# Designing a nanobody against a DUF3237 domain-containing protein

Target, a DUF3237 domain-containing protein from Oscillospiraceae: MTELIVTINVTTYDAYMFDSENSRVVMIPFSGVAEGNYFAGKTIADGIDTQITAGGSFTLSARYMLEGTDRSGEKCRLFIENNGTSLDNCVPKIYTDSKELAFLESARLTADVECVANGVVVRIYMHS

Starting nanobody, numbered sequentially along the chain: EVQLVESGGGLVQAGGSLRLSCVASGIKVSKLAIAWYRQPPGNERDWVATIIAASTIYADSVKGRFTVSRDNAKNTLYLQMNSLEPEDTATYYCWDISRNIWGQGTLVTVSS

All structures and outcomes here are a model's predictions, unconfirmed by experiment.

## Step 1

Q: The binder's S55 (CDR2) hydrogen-bonds to target T12 and the Y13 backbone, while S98 (CDR3) lies against target F58 and S86. What do S55V and S98A do?

A: Predicted affinity increases, and this becomes the current lead. V55 packs against target T12, D14 and A15, A98 keeps serine's partners, and binder S30 gains a hydrogen bond to target E114. Nonpolar packing may suit either site.

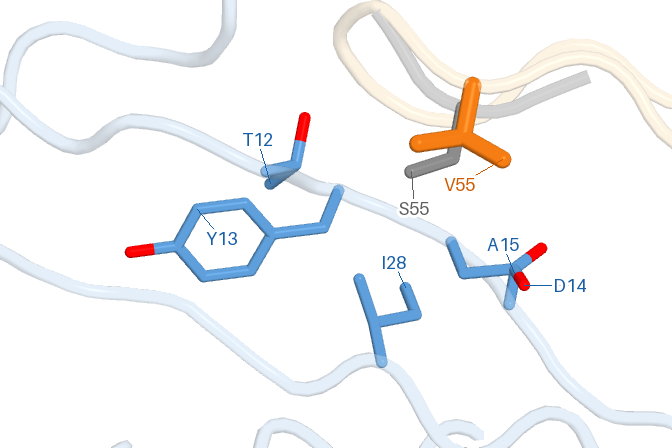
S55V near target T12, Y13, D14 and A15, with the old side chain gray, the new one orange and target residues blue. Each close-up shows one of several predicted models, with close polar atoms joined by dashes; some don't hold up in repeat predictions, and the text doesn't count them.

## Step 2

Q: I27 in CDR1 only grazes target D88. How does I27E fare?

A: Predicted affinity decreases, so I27 stays. The glutamate brings negative charge close to D88, probably causing repulsion.

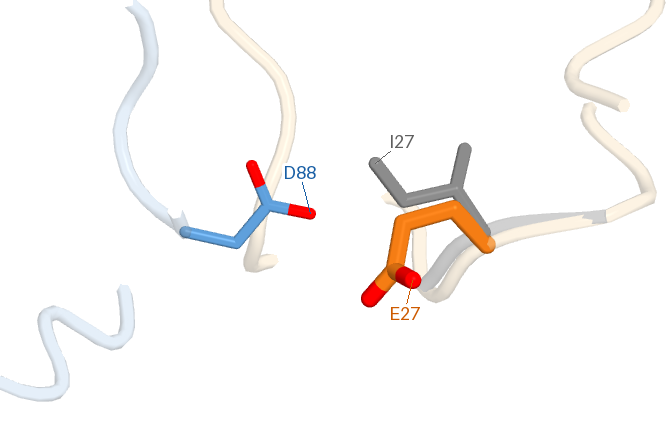
I27E beside target D88.

## Step 3

Q: A53 (CDR2) brushes target T12, C115, G119 and V120, and I97 (CDR3) rests on target F58. What follows from A53R with I97G?

A: Predicted affinity decreases sharply, and both are discarded. The model finds no reliable binding arrangement. Arginine may be too large for its site, or glycine may give up useful packing.

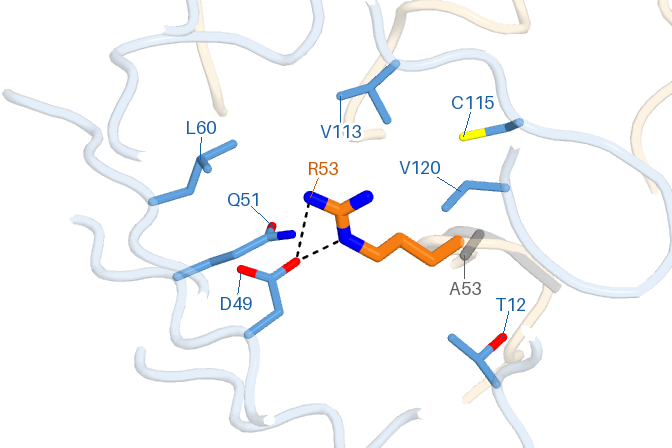
A53R among target T12, D49, Q51, C115 and V120.

## Step 4

Q: In CDR2, I52 meets target V26 and I28, while A53 makes only light contact. What about I52L with A53H?

A: The pair decreases predicted affinity and is dropped. L52 keeps the same partners and H53 presses against target T12, C115 and V120, but binder S30 loses its hydrogen bond to target E114. The histidine ring may nudge the neighboring loop.

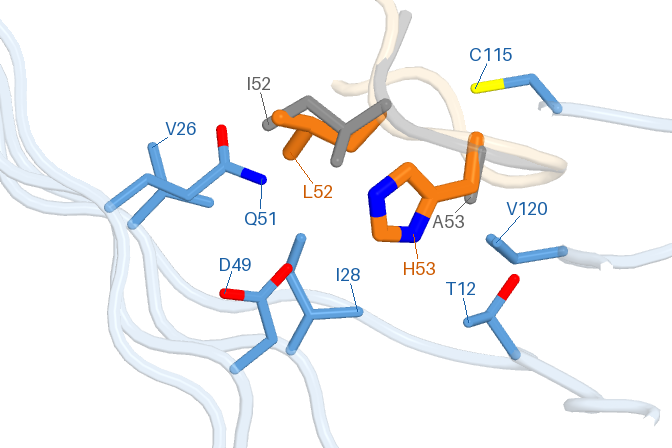
A53H and I52L near target T12, V26, I28, C115 and V120.

## Step 5

Q: S30 (CDR1) hydrogen-bonds to target E114 and pairs backbones with C115. I57 (CDR2) covers target A15 and M17. What happens with S30E and I57S?

A: A large decrease in predicted affinity rules the pair out. No dependable pose emerges, so explanations are tentative: glutamate could repel E114, and serine offers less packing surface.

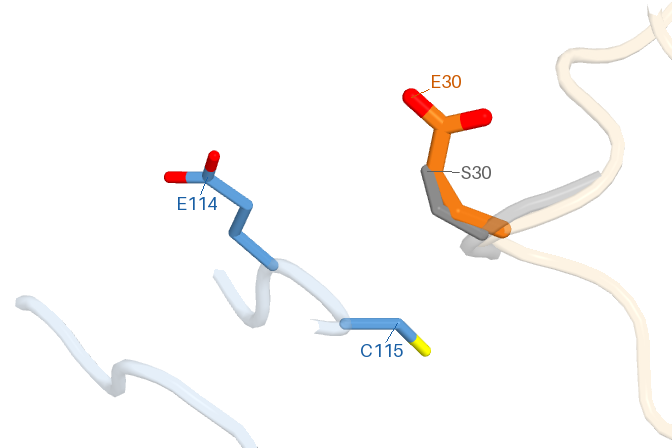
S30E beside target E114 and C115.

## Step 6

Q: The binder's V55 sits against target T12, D14 and A15. What does V55Y do?

A: Predicted affinity is essentially unchanged, and valine stays. Tyrosine contacts D14 and A15 but leaves T12, while binder A33 gains contact with target F58. The site appears to have room for a ring without rewarding it.

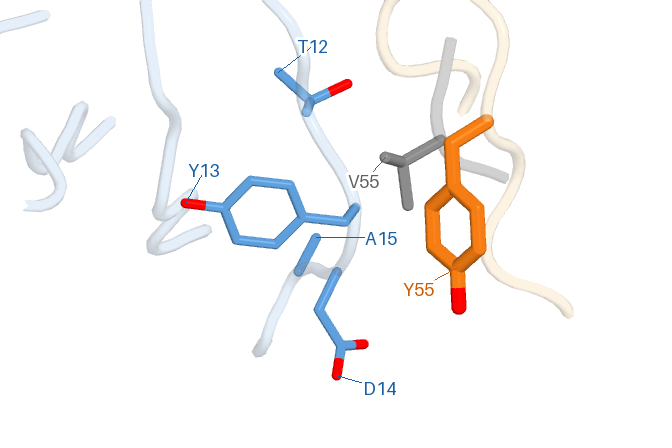
V55Y near target T12, Y13, D14 and A15.

## Step 7

Q: The binder's S30 bonds to target E114 and C115, and A53 skims the surface around target G119. How do S30D and A53G fare?

A: Predicted affinity decreases, and neither is kept. D30 retains the backbone pairing with C115 but trades the E114 hydrogen bond for a likely charge repulsion. G53 makes only faint contact, and binder Y37 loses its hydrogen bond to target R24.

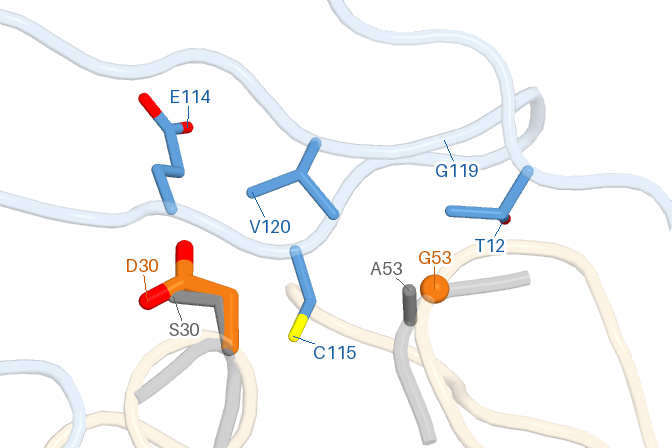
S30D and A53G near target T12, E114, C115 and G119.

## Step 8

Q: In CDR3, A98 touches target F58 and S86, and R99 forms a salt bridge with target D88. What comes of A98M with R99N?

A: The current lead stands, as predicted affinity decreases. M98 packs against F58 and L87 of the target, while N99 finds no lasting partner. Losing arginine's salt bridge may be the cost, although binder K31 now pairs with D88.

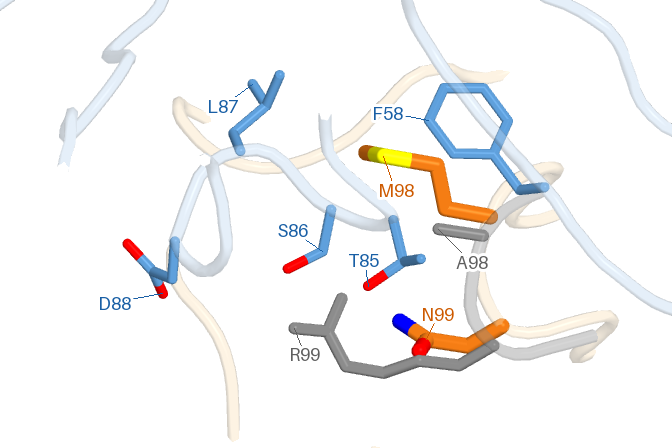
A98M and R99N near target F58, S86, L87 and D88.

## Step 9

Q: K31 (CDR1) forms a salt bridge with target D112 and leans on E114, while A53 has little contact. What do K31A and A53N do?

A: Predicted affinity decreases steeply, so both are rejected. A31 touches only target D88, and binder S30 loses its hydrogen bond to E114. N53 hydrogen-bonds to target D49 and meets V120. The missing positive charge beside an acidic patch is a plausible cause, as is crowding at 53.

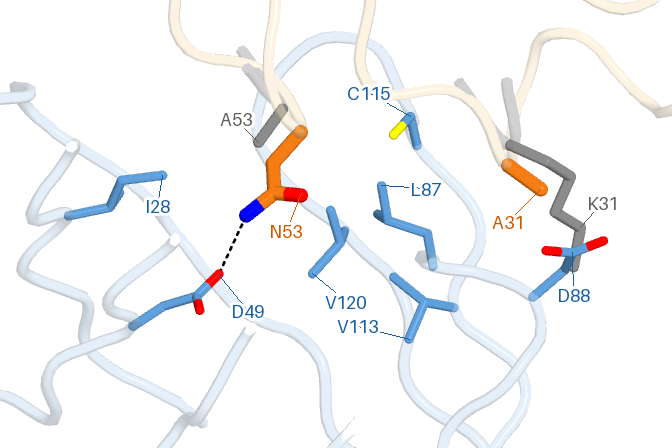
A53N and K31A near target D49, D88, C115 and V120.

## Step 10

Q: The binder's S30 bonds to target E114 and C115, and I57 lies over target A15 and M17. What about S30H with I57L?

A: This pair is set aside after a decrease in predicted affinity. L57 keeps isoleucine's partners. H30 preserves the backbone pairing but no longer hydrogen-bonds to E114, and binder N72 loses its bond to the C115 backbone. Serine's small hydroxyl probably fits better.

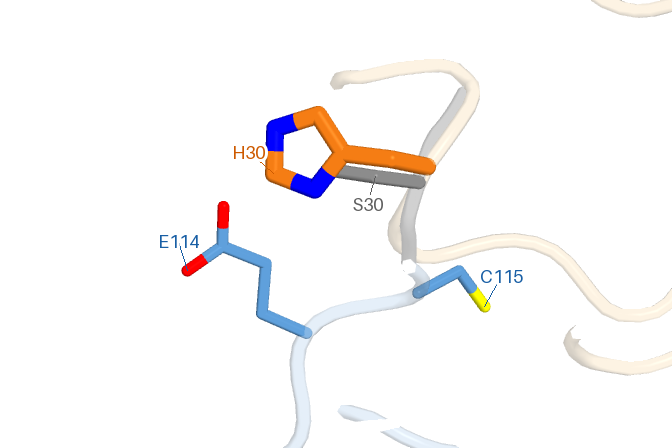
S30H beside target E114 and C115.

## Step 11

Q: The binder's I27 has only glancing contact with target D88. What does I27N do?

A: Predicted affinity holds steady, so isoleucine remains. N27 hydrogen-bonds to D88, perhaps gaining little over bonding with water. Compared with step 2, this suggests that polarity is tolerated here but negative charge is not.

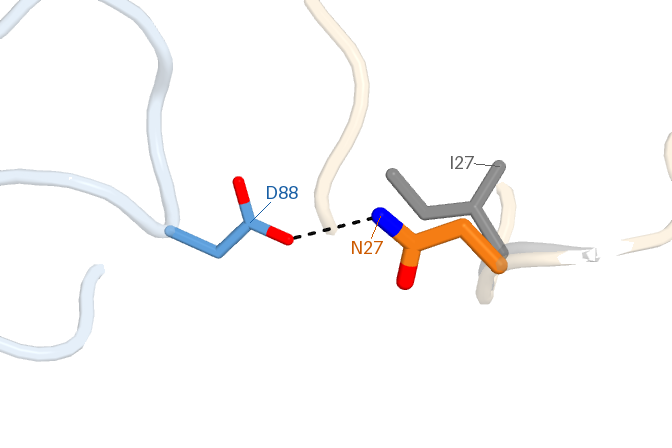
I27N beside target D88.

## Step 12

Q: L32 (CDR1) grazes target L87 and C115, and I57 contacts target A15 and M17. How do L32F and I57R fare?

A: Predicted affinity decreases greatly, and neither carries forward. R57 keeps those contacts, adding a salt bridge to target D14 and a hydrogen bond to the A15 backbone. F32 only brushes L87, while binder S30 loses its bond to target E114 and K31 its packing there. Disturbing CDR1 may outweigh the gains.

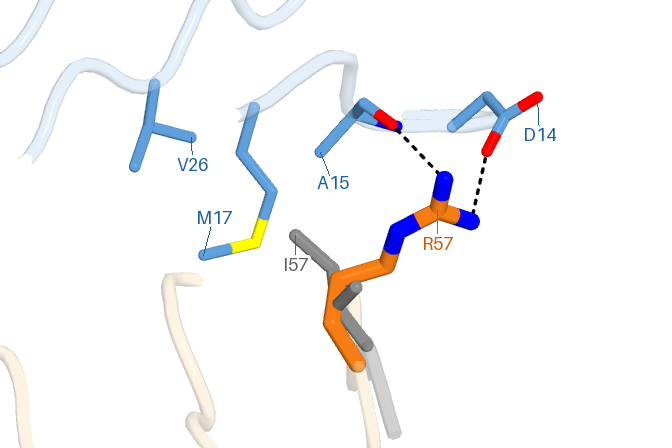
I57R near target D14, A15, M17 and V26.

## Step 13

Q: The binder's S30 and K31 engage target D112, E114 and C115. What follows from S30M with K31V?

A: The result is a large decrease in predicted affinity, and the current lead stays. M30 merely rests on E114, and V31 on target D88. The salt bridge and the hydrogen bonds to E114 and C115 vanish, suggesting that this acidic strand needs polar partners.

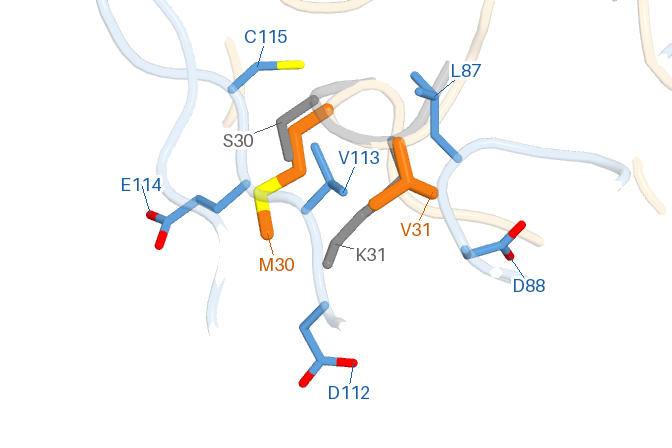
S30M and K31V near target D88, D112, E114 and C115.

## Step 14

Q: A33 (CDR1) lightly touches target Q51, F58 and L87, and A54 (CDR2) rests on target N118. What do A33V and A54N do?

A: Predicted affinity increases, and both join the current lead. V33 packs against F58 and L87, plausibly filling a hydrophobic gap. N54 hydrogen-bonds to target T12 and to the backbones of T12 and N118. Either substitution, or both, could be responsible.

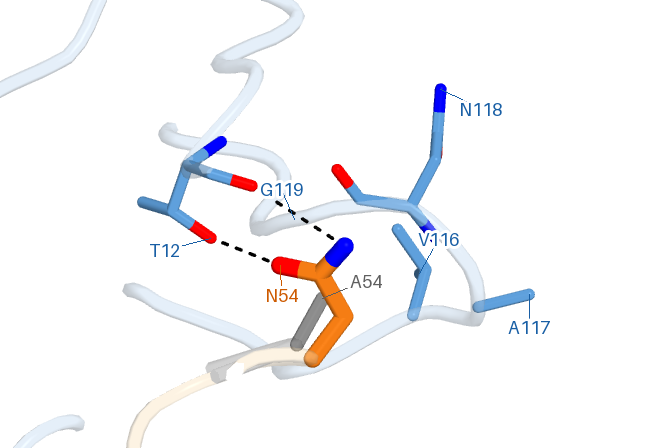
A54N near target T12, A117, N118 and G119.

## Step 15

Q: The binder's A53 now packs against target T12 and G119, and I57 against target A15 and M17. What about A53G with I57N?

A: Predicted affinity stays about level, and the pair is not adopted. G53 makes only light contact, and N57 swaps packing for a hydrogen bond to the A15 backbone. Binder R70 and N72 gain bonds to the backbones of target V116 and C115, possibly offsetting lost packing.

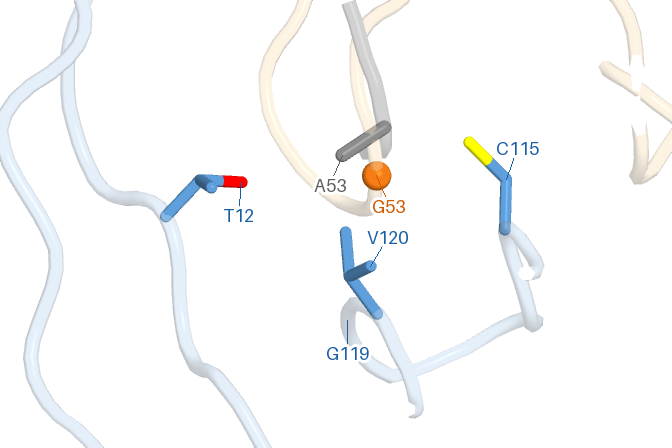
A53G near target T12, C115, G119 and V120.

## Step 16

Q: The binder's V55 lies along target T12, Y13 and D14, and R99 pairs with target D88. What happens with V55D and R99G?

A: Predicted affinity decreases markedly, and both are abandoned. The binder shifts, and neither new residue holds a stable contact. Aspartate may be repelled by D14, while glycine cannot form the salt bridge.

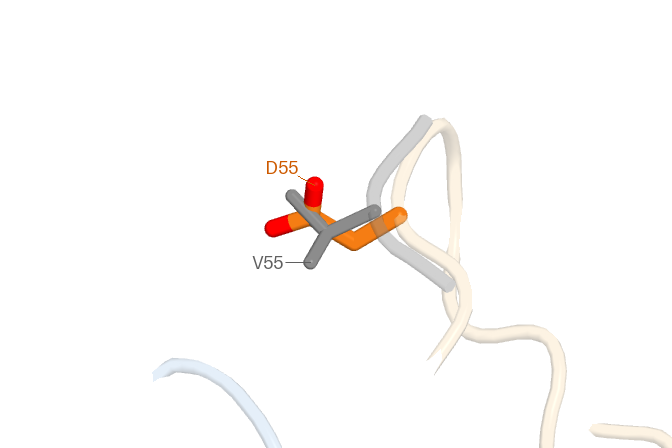
V55D, with the old binder overlaid on the new pose and no target residue near enough to draw.

## Step 17

Q: The binder's N54 hydrogen-bonds to target T12 and N118, and V55 contacts target T12, Y13 and D14. How do N54Y and V55I fare?

A: They decrease predicted affinity and are not retained. I55 keeps valine's partners, while Y54 lies against target A117, N118 and G119 without hydrogen bonds. Losing asparagine's bonds seems the likelier cause.

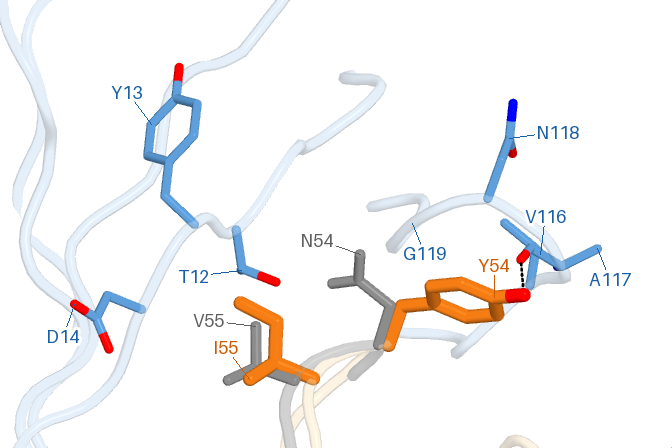
N54Y and V55I near target T12, D14, N118 and G119.

## Step 18

Q: The binder's I52 packs against target V26 and I28. What does I52V do?

A: Predicted affinity increases, making this the current lead. V52 keeps I28 but loses V26, so the contacts do not explain the gain. The shorter side chain might relieve crowding.

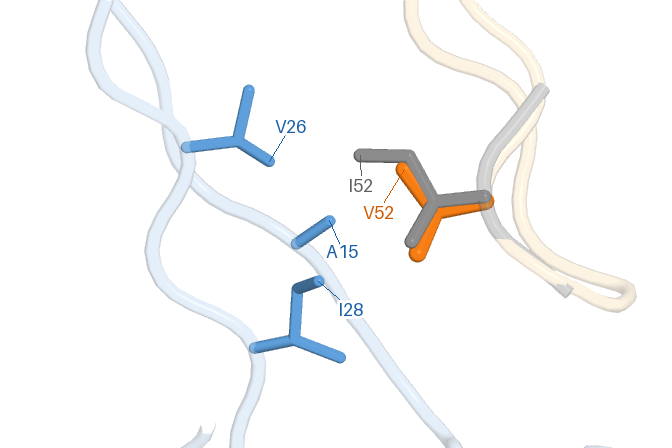
I52V near target A15, V26 and I28.

## Step 19

Q: The binder's K31 forms a salt bridge with target D112, and V55 lines target T12, Y13 and D14. What comes of K31H with V55Q?

A: Predicted affinity decreases, so neither is kept. H31 hydrogen-bonds to D112 in place of the salt bridge. Q55 bonds to T12 and the backbones of T12 and Y13, while binder N54 loses its bond to the T12 backbone. Weaker charge pairing or competition for T12 could be responsible.

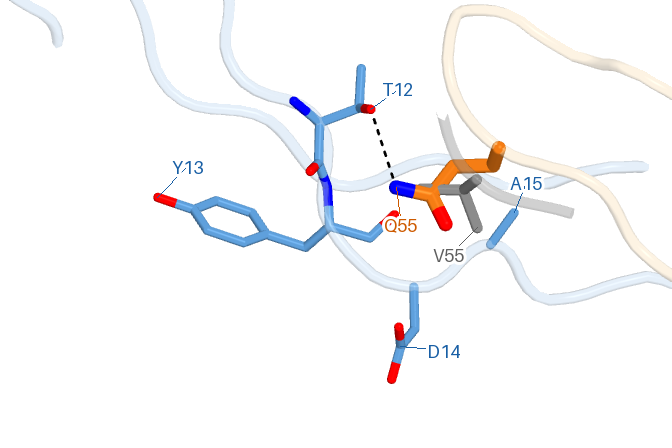
V55Q near target T12, Y13, D14 and A15.

## The final design

The best design comes from step 18 and carries A33V, I52V, A54N, S55V and S98A. Its predicted affinity is far above the start's, and its interface is modelled with confidence.

Final sequence: EVQLVESGGGLVQAGGSLRLSCVASGIKVSKLVIAWYRQPPGNERDWVATIVANVTIYADSVKGRFTVSRDNAKNTLYLQMNSLEPEDTATYYCWDIARNIWGQGTLVTVSS

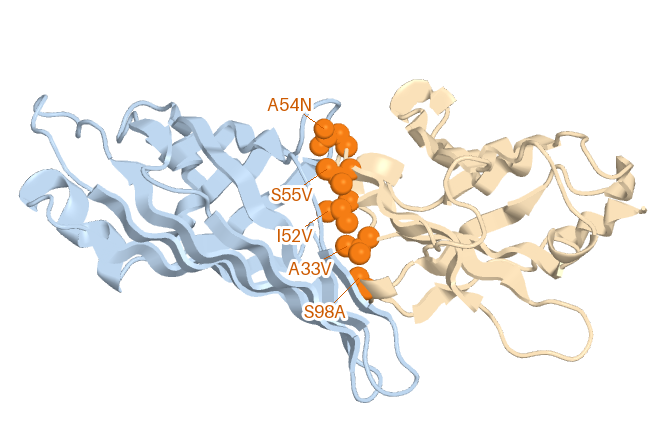
The final complex, with the target pale blue, the binder pale orange and the changed side chains as orange spheres.

## What does this target want from a binder?

The predictions favor small, polar S30 against target E114 and C115, with positive K31 and R99 facing target D112 and D88. They also favor an amide at binder position 54 for hydrogen bonding to target T12. Most of these preferences are inferred from paired substitutions.

Modest nonpolar side chains suit the rest: binder V33, I97 and A98 around target F58, V52 on target I28, V55 along target T12 to D14, and I57 over target A15 and M17. Positions 55 and 57 allow some variety. In the framework, Y37 hydrogen-bonds to target D19 and W47 packs against target M17, though neither is varied here.

The predictions argue against acidic residues at binder positions 27, 30 and 55, anything larger than alanine at 53, and removing the positive charge at 31 or 99. Extra contacts alone do not ensure higher predicted affinity, especially when existing polar bonds are lost.